The target is a CopG family transcriptional regulator from Bacillaceae.

Target sequence: MPKINRGKTVKLSIRLSTRARQNIDMAAENLGISSGGVILFELTKILNSLPSLKELDDMENRITLERKHFVLTVKEEMMDRINELAEDFVIKKNVLIGMIISEHFENIVDLQTAEKTEPKKIMVQVNKSLKKKMMEYSEEHFIPFSGLVTYSILEGPYEGFPSYEDSETVQFFTNVPEYVGEIVKEEADAANVREHFYTSLCLYKQFMTPEGRFYR

Starting binder sequence: GSKIFGFSFEQMKDFALSLFEIEYGNKLETLSKEEQKEKFKKFLYEVLDYFFNFSEEEIQELINQ

A model of the two together, with the target as the first chain:
């Protein structure tokens, strides 16, 4: 089977504020992915909402970055974009990106229960075109299916019926935090739908509709 | 999260019709209208069984109403 070329990757060393690191670690527990994965999960959104020079100056006066570095693996294209931004602001890239990431994660208000959760294996059945979009997104952004599925369930289902160009379905298994599996069970039962259909509606919303986070 | 949706039977039937047209679109022209209705009725049964938590008896009641 030919493999999709992931492109060349590089290491990005960043500094984070203490509060941002704590919130990142809590989100990682809630999503059942690594702390690096959480940052990568948000990174495209963060870089698409760049601060003004004034906002960045305000951040610099407000945010204290820890000396300890955090290392991410990013695509070379992403590093090029970060280098370009750092040049525009005349700031070292790890400090620039660390401030922007820290500001983003310091302002996350609803990270309530970071309990340790055991993974639960769930079966996912989706239209083949939906799985293709999931595979493309996962490979492009280095986010595992477990994270994409978990996030989609937490965000909720498409409120309607999916529309596809074909009827072929595919099945796969992934892990989600146990509490997420319980959400699927409870919500599917309340809506009188099968669990696999409920999960597919959550994924459809995120990958196949313009309101979805993973929509291209 | 809170539950905020449910499906009416008319919505379920419209969904089944959209899938039916994907599956049989060009092939419908070769069948009589009565044959098409019977084929859709059988297809609707399969859709209700595959996507929803209905018993066999409940599906029959829905299709025959």
């Amino acid at each position: 089977m030919p493999k999709i070329n992931r492109g060349k990757t590089v290491k990005l060393s960043i500094r984070l504020s203490t509060r941002a690191r704590q919130n990142i670690d809590m989100a990682a527990e809630n999503l059942g992915i690594s702390s690096g994965g959480v940052i990568l999960f948000e990174l495209t959104k963060i870089l698409n909402s760049l601060p003004s020079l004034k906002e960045l100056d305000d951040m610099e006066n407000r945010i204290t970055l820890e000396r300890k570095h955090f290392v991410l693996t990013v695509k070379e294209e992403m590093m090029d974009r970060i280098n370009e931004l750092a040049e525009d602001f005349v700031i070292k890239k790890n400090v620039l990106i660390g401030m922007i990431i820290s500001e983003h994660f310091e302002n996350i208000v609803d990270l309530q229960t970071a309990e340790k959760t055991e993974p639960k294996k769930i079966m996912v059945q989706v239209n083949k075109s939906l799985k293709k979009k999931m595979m493309e997104y996962s490979e492009e952004h280095f986010i595992p299916f477990s994270g994409l599925v978990t996030y989609s369930i937490l965000e909720g289902p498409y409120e309607g019926f999916p529309s596809y160009e074909d009827s072929e379905t595919v099945q796969f298994f992934t892990n989600v935090p146990e509490y997420v599996g319980e959400i699927v069970k409870e919500e599917a039962d309340a809506a009188n739908v099968r669990e696999h259909f409920y999960t597919s509606l959550c994924l459809y919303k995120q990958f196949m509709t313009p309101e979805g986070r993973f929509y291209r | 999260g809170s539950k905020i949706f449910g499906f009416s039977f008319e919505q379920m039937k419209d969904f089944a019709l959209s899938l039916f047209e994907i599956e049989y679109g060009n092939k419908l022209e070769t069948l009589s209208k009565e044959e098409q209705k019977e084929k859709f009725k059988k297809f609707l049964y399969e859709v209700l069984d595959y996507f929803f938590n209905f018993s066999e008896e409940e599906i029959q009641e829905l299709i025959n109403q």

All structures and binding outcomes described here were predicted computationally, and none was measured.

## Design 1: F54S

The binder mutation F54S was strongly disfavored by the calculation. This loop phenylalanine had only grazed the target's N192, yet with serine the binder could not be placed reliably. So slight a contact does not explain the result, though the ring may have supported the binder's own fold. The starting design remained the reference for comparison.

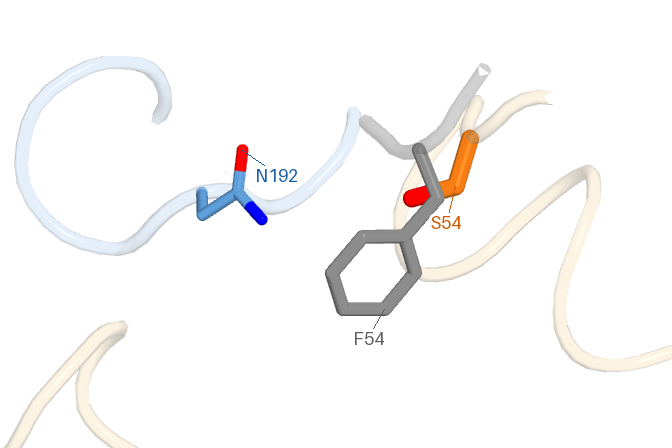
F54S beside target N192, with the variant laid onto the earlier pose, the old side chain in gray, the new one in orange and the target in blue. The close-ups each come from a single predicted structure, whose polar contacts are dashed; a bond that most other predictions lack is treated as absent in the text.

## Design 2: Q11G

Predicted affinity rose with Q11G, in the binder's first helix. The glutamine had rested against target F161, which glycine hardly reached, and binder F15 also lost its contact with target F197. The lost contacts offer no clear reason for the gain, but the glutamine was apparently dispensable. This design became the reference.

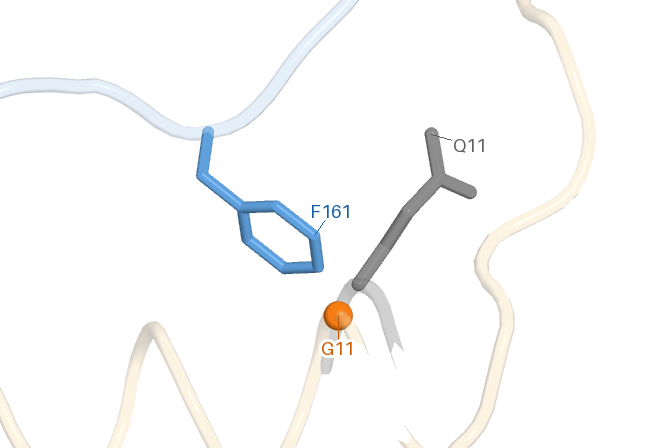
Q11G next to target F161.

## Design 3: Y50A

Y50A, in the third helix, was predicted to weaken binding. The tyrosine had hydrogen-bonded to target Q125 and lain against target H196, whereas alanine kept only the backbone hydrogen bond to H196. New contacts from binder F15 to target F197 and from binder F51 to target H196 seemingly could not make up for the ring and its hydroxyl. Y50 was retained.

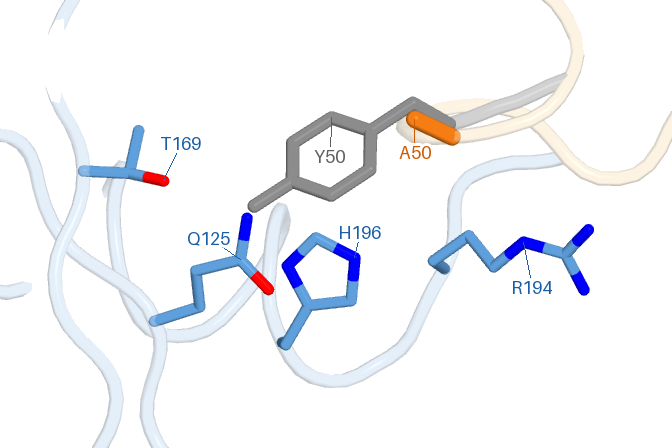
Y50A among target Q125, T169, R194 and H196.

## Design 4: F15W/I22L

The double mutant F15W/I22L was predicted to bind better and became the reference. Both positions lie in the first helix. W15 kept the phenylalanine's contacts with target F161 and P162, extended to Y164 and F197, and hydrogen-bonded to the P162 backbone. An indole offers more surface than a phenyl ring, plus an NH donor, which plausibly suits an aromatic patch with an accessible backbone.

L22 added target Y164 to the isoleucine's contacts with E165, D166 and S167. Binder L19 also settled against Y164, and binder E23 against S167. Neither mutation was tested alone, so the gain belongs to the pair.

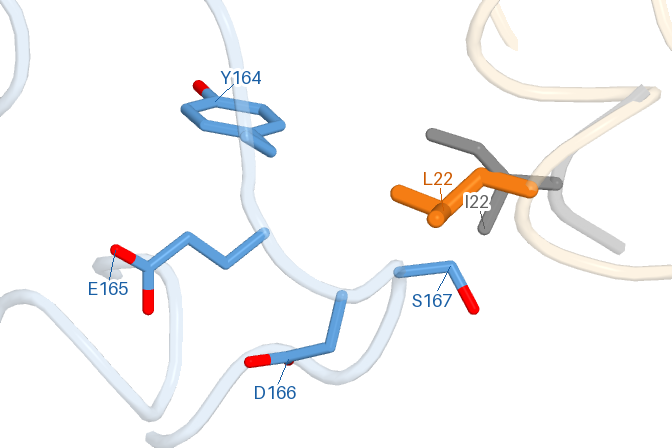
I22L along target Y164, E165, D166 and S167.

## Design 5: K3R/M12I

K3R/M12I left predicted affinity essentially unchanged. In the binder's N-terminal loop, K3 had formed a salt bridge with target E159, which arginine only brushed. In the first helix, isoleucine leaned on target F161 as methionine had. The salt bridge may have been worth little, unless the two changes offset each other. Neither was adopted here.

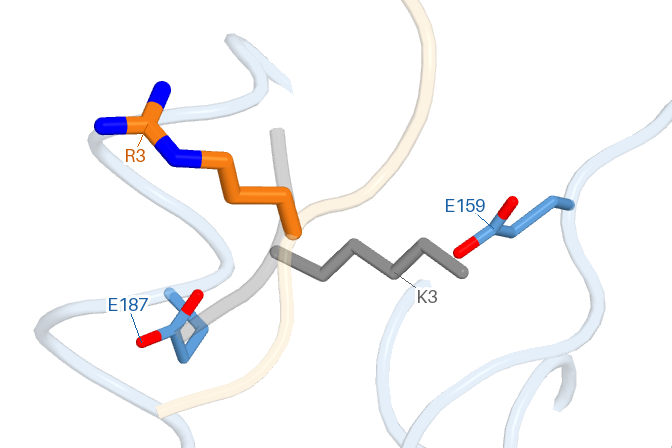
K3R with target E159 and E187.

## Design 6: K3Y/F5L/Y50Q

The calculation neither favored nor disfavored K3Y/F5L/Y50Q, and the reference stood. Y3 exchanged the salt bridge for packing along target E155, G156 and P157 and a hydrogen bond to the E155 backbone. In the same binder loop, L5 kept the phenylalanine's contacts with target P157, A191 and Y198 but traded L201 for E159.

Q50 held only the backbone hydrogen bond to target H196, against which binder F51 now packed. Binder W15, L19 and L22 all lost touch with target Y164. Gains in the loop may have balanced these losses.

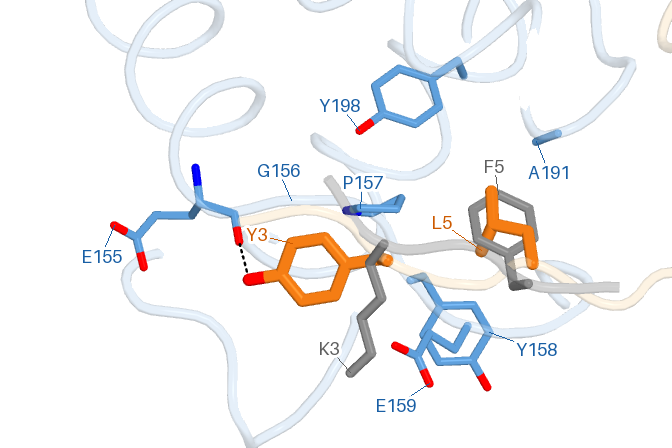
F5L and K3Y near target E155 through E159, A191 and Y198.

## Design 7: W15S/E23H/F54W

Predicted affinity fell sharply with W15S/E23H/F54W, which gave no dependable binding pose and was discarded. In the reference, W15 had spanned target F161, P162, Y164 and F197, E23 had hydrogen-bonded to target S167, and F54 had scarcely met the target. Replacing the indole with a small polar group is an obvious suspect, but position 54 had already proved sensitive, so the cause is uncertain.

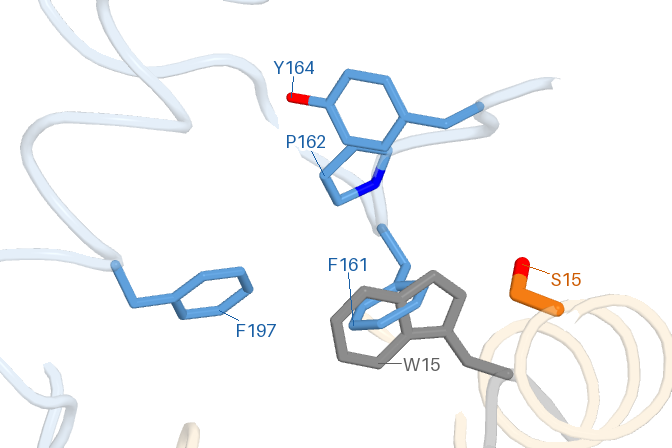
W15S with target F161, P162, Y164 and F197.

## Design 8: K3R/F5L/E23K

K3R/F5L/E23K was predicted to strengthen binding, and all three mutations passed into the reference. The contacts nevertheless thinned. R3 gave up the salt bridge to target E159 and only skimmed A190. L5 kept target A191 but lost P157, Y198 and L201, while K23, in the first helix, stayed against target S167 without the glutamate's hydrogen bond.

These changes do not account for the gain. Lysine may suit the neighborhood of the target's acidic E165 and D166 better than glutamate does, but E23K was never isolated.

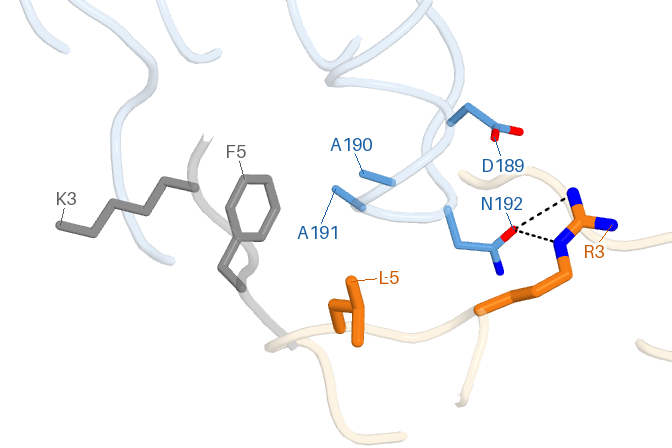
F5L and K3R near target D189, A190, A191 and N192, with the old binder laid onto the new pose.

## Design 9: I4F/L5F/L19M

The I4F/L5F/L19M variant was predicted to bind worse and was set aside. Loop position 4 made no lasting target contact with either side chain. The restored F5 lay against target E159 instead of A191, without recovering its original partners. M19 lost the leucine's contact with target Y164, as did binder W15 and L22. That loss may have contributed, although design 6 had absorbed it at no net cost.

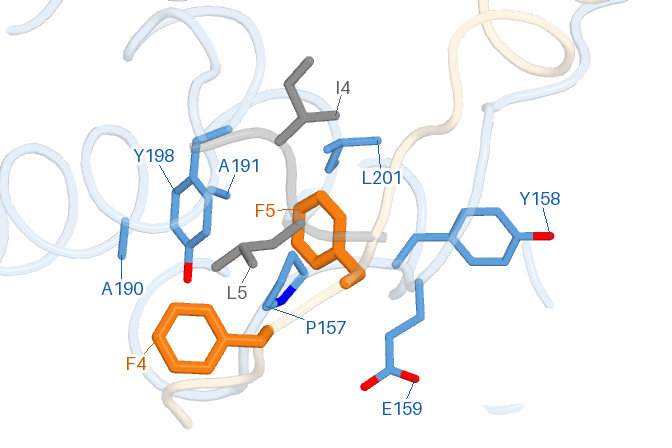
L5F and I4F with target P157, E159, A190 and A191, the old binder superposed on the new pose.

## Design 10: R3H/K23Q/F52L

The calculation heavily disfavored R3H/K23Q/F52L, yielding no trustworthy placement, so the reference was kept. F52, in the loop after the third helix, had packed against target V193 and F197 and made a backbone hydrogen bond to R194. R3 had only a glancing contact with target A190, and K23 had rested on target S167. Loss of the aromatic ring seems the likeliest cause, though the triple mutant cannot establish that.

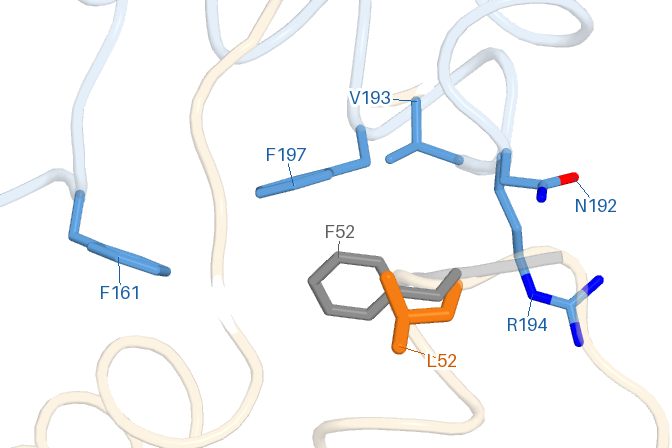
F52L amid target F161, N192, V193, R194 and F197.

## Design 11: L5M/F7L/D49K

L5M/F7L/D49K brought a large fall in predicted affinity and was not kept. M5 contacted target E159 in place of A191. In the same loop, L7 retained target F161 but lost the phenylalanine's contacts with G160 and V193. In the third helix, K49 preserved the backbone hydrogen bond to target R194 but lost the salt bridge, putting a positive charge near the arginine.

Both poorer packing and the reversed charge could have hurt, despite new contacts from binder I4 to target A191 and from binder F52 to target F161.

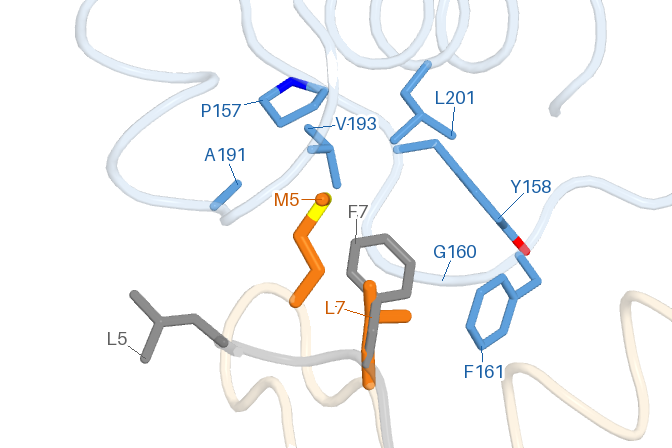
L5M and F7L near target G160, F161, A191 and V193, with the old binder overlaid on the new pose.

## Design 12: F52E

On its own, F52E was predicted to weaken binding greatly. Glutamate still touched target V193 but lost F197, and its backbone bonded to N192 instead of R194. Its neighbors shifted too: binder Y50 took over F51's backbone pairing with target R194 and met F197, losing its packing on Q125 and its bond to H196, while binder F51 reached target F161.

A carboxylate is a poor match for this hydrophobic patch, and the segment appears to have slipped out of register. F52 stayed.

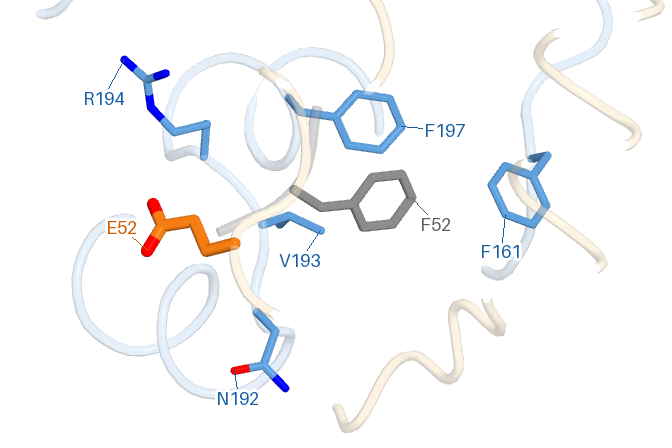
F52E with target F161, N192, V193, R194 and F197.

## Design 13: R3A/F52M/N53S

With R3A/F52M/N53S, the design was predicted to bind far worse, found no convincing pose and was dropped. Binder N53, next to F52 in the loop, had paired backbones with target N192, packed against N192 and V193, and hydrogen-bonded to the V193 backbone. Altering two adjacent, closely engaged residues probably mattered more than trimming the peripheral R3, but their effects cannot be separated.

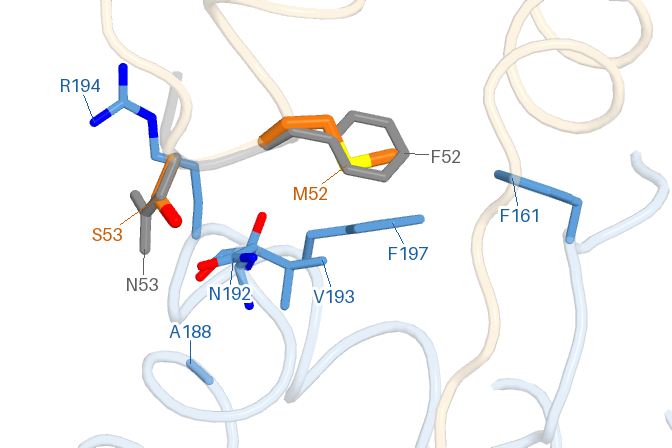
N53S and F52M beside target N192, V193, R194 and F197.

## Design 14: F7Y

Predicted affinity held about level with F7Y. Tyrosine kept the contacts with target G160, F161 and V193, adding F197 and a hydrogen bond to the G160 backbone. Meanwhile, binder N53 lost its bond to the backbone of target V193. The site seemed to accept the hydroxyl without profiting from it, and the reference kept F7.

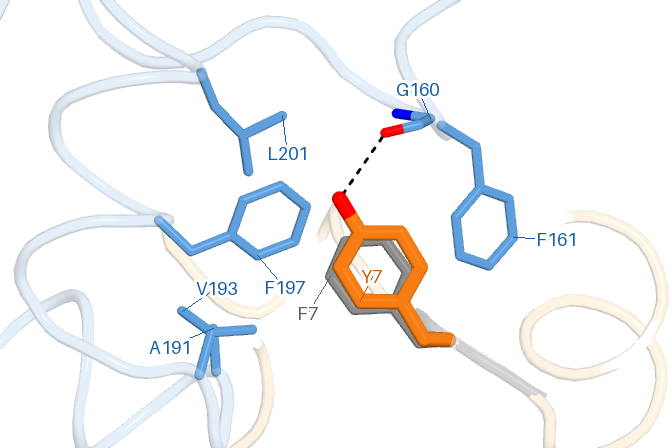
F7Y among target G160, F161, V193 and F197.

## Design 15: R3I

R3I made no appreciable difference to predicted binding and was not carried forward. Isoleucine lay against target P157 and E159, whereas arginine had barely reached target A190. Such unlike side chains faring alike suggests that this loop position contributed little.

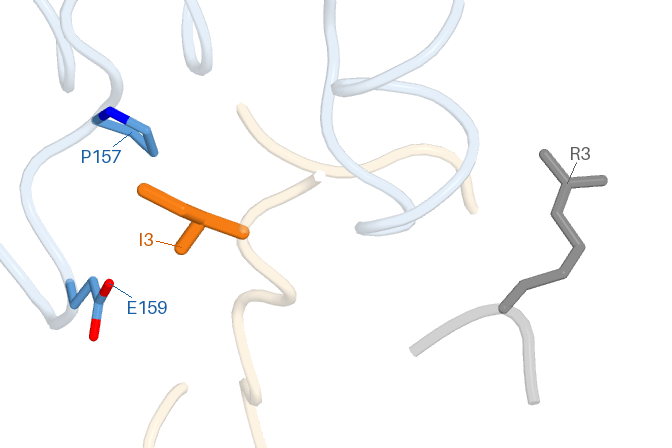
R3I by target P157 and E159, with the old binder laid onto the new pose.

## Design 16: L48A/Y50D

L48A/Y50D, in the third helix, was strongly disfavored by the calculation and left behind. D50 kept the backbone hydrogen bond to target H196 but lost the tyrosine's packing there and all contact with Q125, although binder F51 gained a contact with H196. Position 48 had no persistent target contact before or after. Alanine there may have loosened the binder's core, and aspartate is a poor helix former, so either mutation could also have harmed the fold.

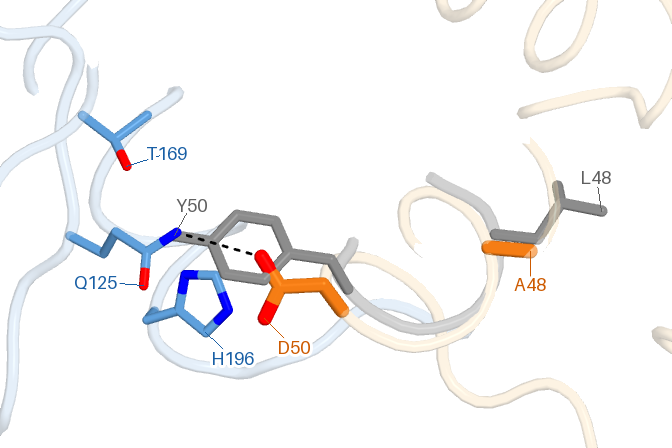
Y50D and L48A with target Q125, T169 and H196.

## Design 17: D49Y

Predicted affinity fell steeply with D49Y, leaving the reference in place. The backbone hydrogen bond to target R194 survived and binder F51 picked up target H196, but the salt bridge was gone. This single mutation points to the charge pair as important, consistent with the loss in design 11.

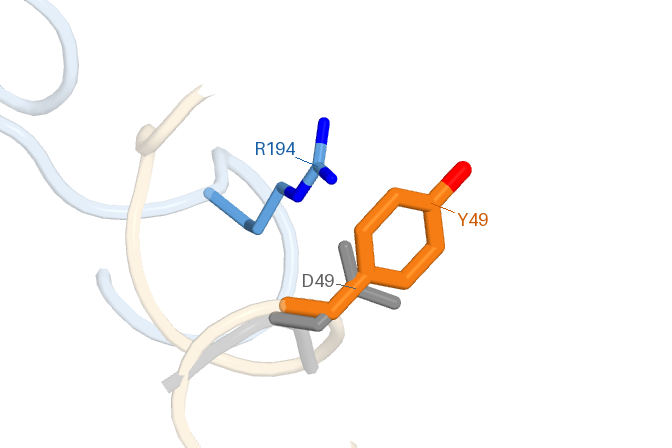
D49Y next to target R194.

## The final design

Design 8 was the best overall, carrying K3R/F5L/Q11G/F15W/I22L/E23K. It was predicted to bind far better than the starting design, with a confidently modelled interface.

Final binder sequence: GSRILGFSFEGMKDWALSLFELKYGNKLETLSKEEQKEKFKKFLYEVLDYFFNFSEEEIQELINQ

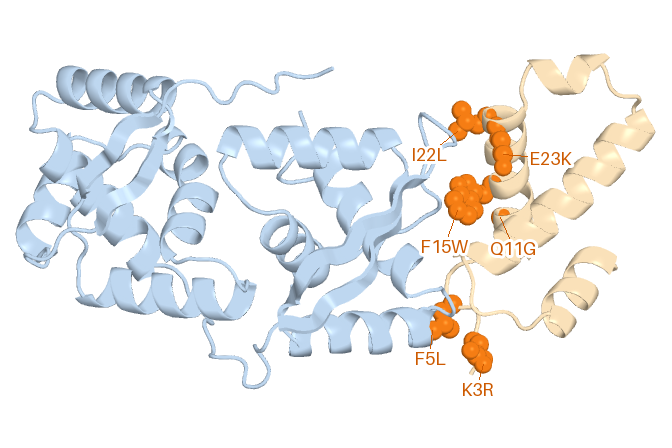
The whole final complex, with the target in pale blue, the binder in pale orange and the side chains that differ from the start as orange spheres.

## What this target wants from a binder

The predictions favor a binder whose residues 49 to 53 lie along target N192 to F197, secured by backbone hydrogen bonds. They prefer aspartate at 49 to pair with target R194, tyrosine at 50 for target Q125 and H196, and phenylalanine at 52 against target V193 and F197. Binder F51 and N53 supply backbone pairing, though neither was mutated alone.

Along the target's G160 to S167 loop, the predictions favor aromatic and aliphatic side chains: phenylalanine or tyrosine at binder position 7, tryptophan at 15 together with leucine at 22, and probably leucine at 19. Glycine was preferred to glutamine at 11, while L5 and K23 were favored as part of a combination. Position 3 tolerated varied chemistry.

The calculations argue against removing the acid at binder position 49, cutting Y50 back to alanine, or placing a carboxylate at 52, where every design lacking phenylalanine fared far worse. They also caution against treating a residue with little target contact as free to change, since F54S alone caused a large predicted loss.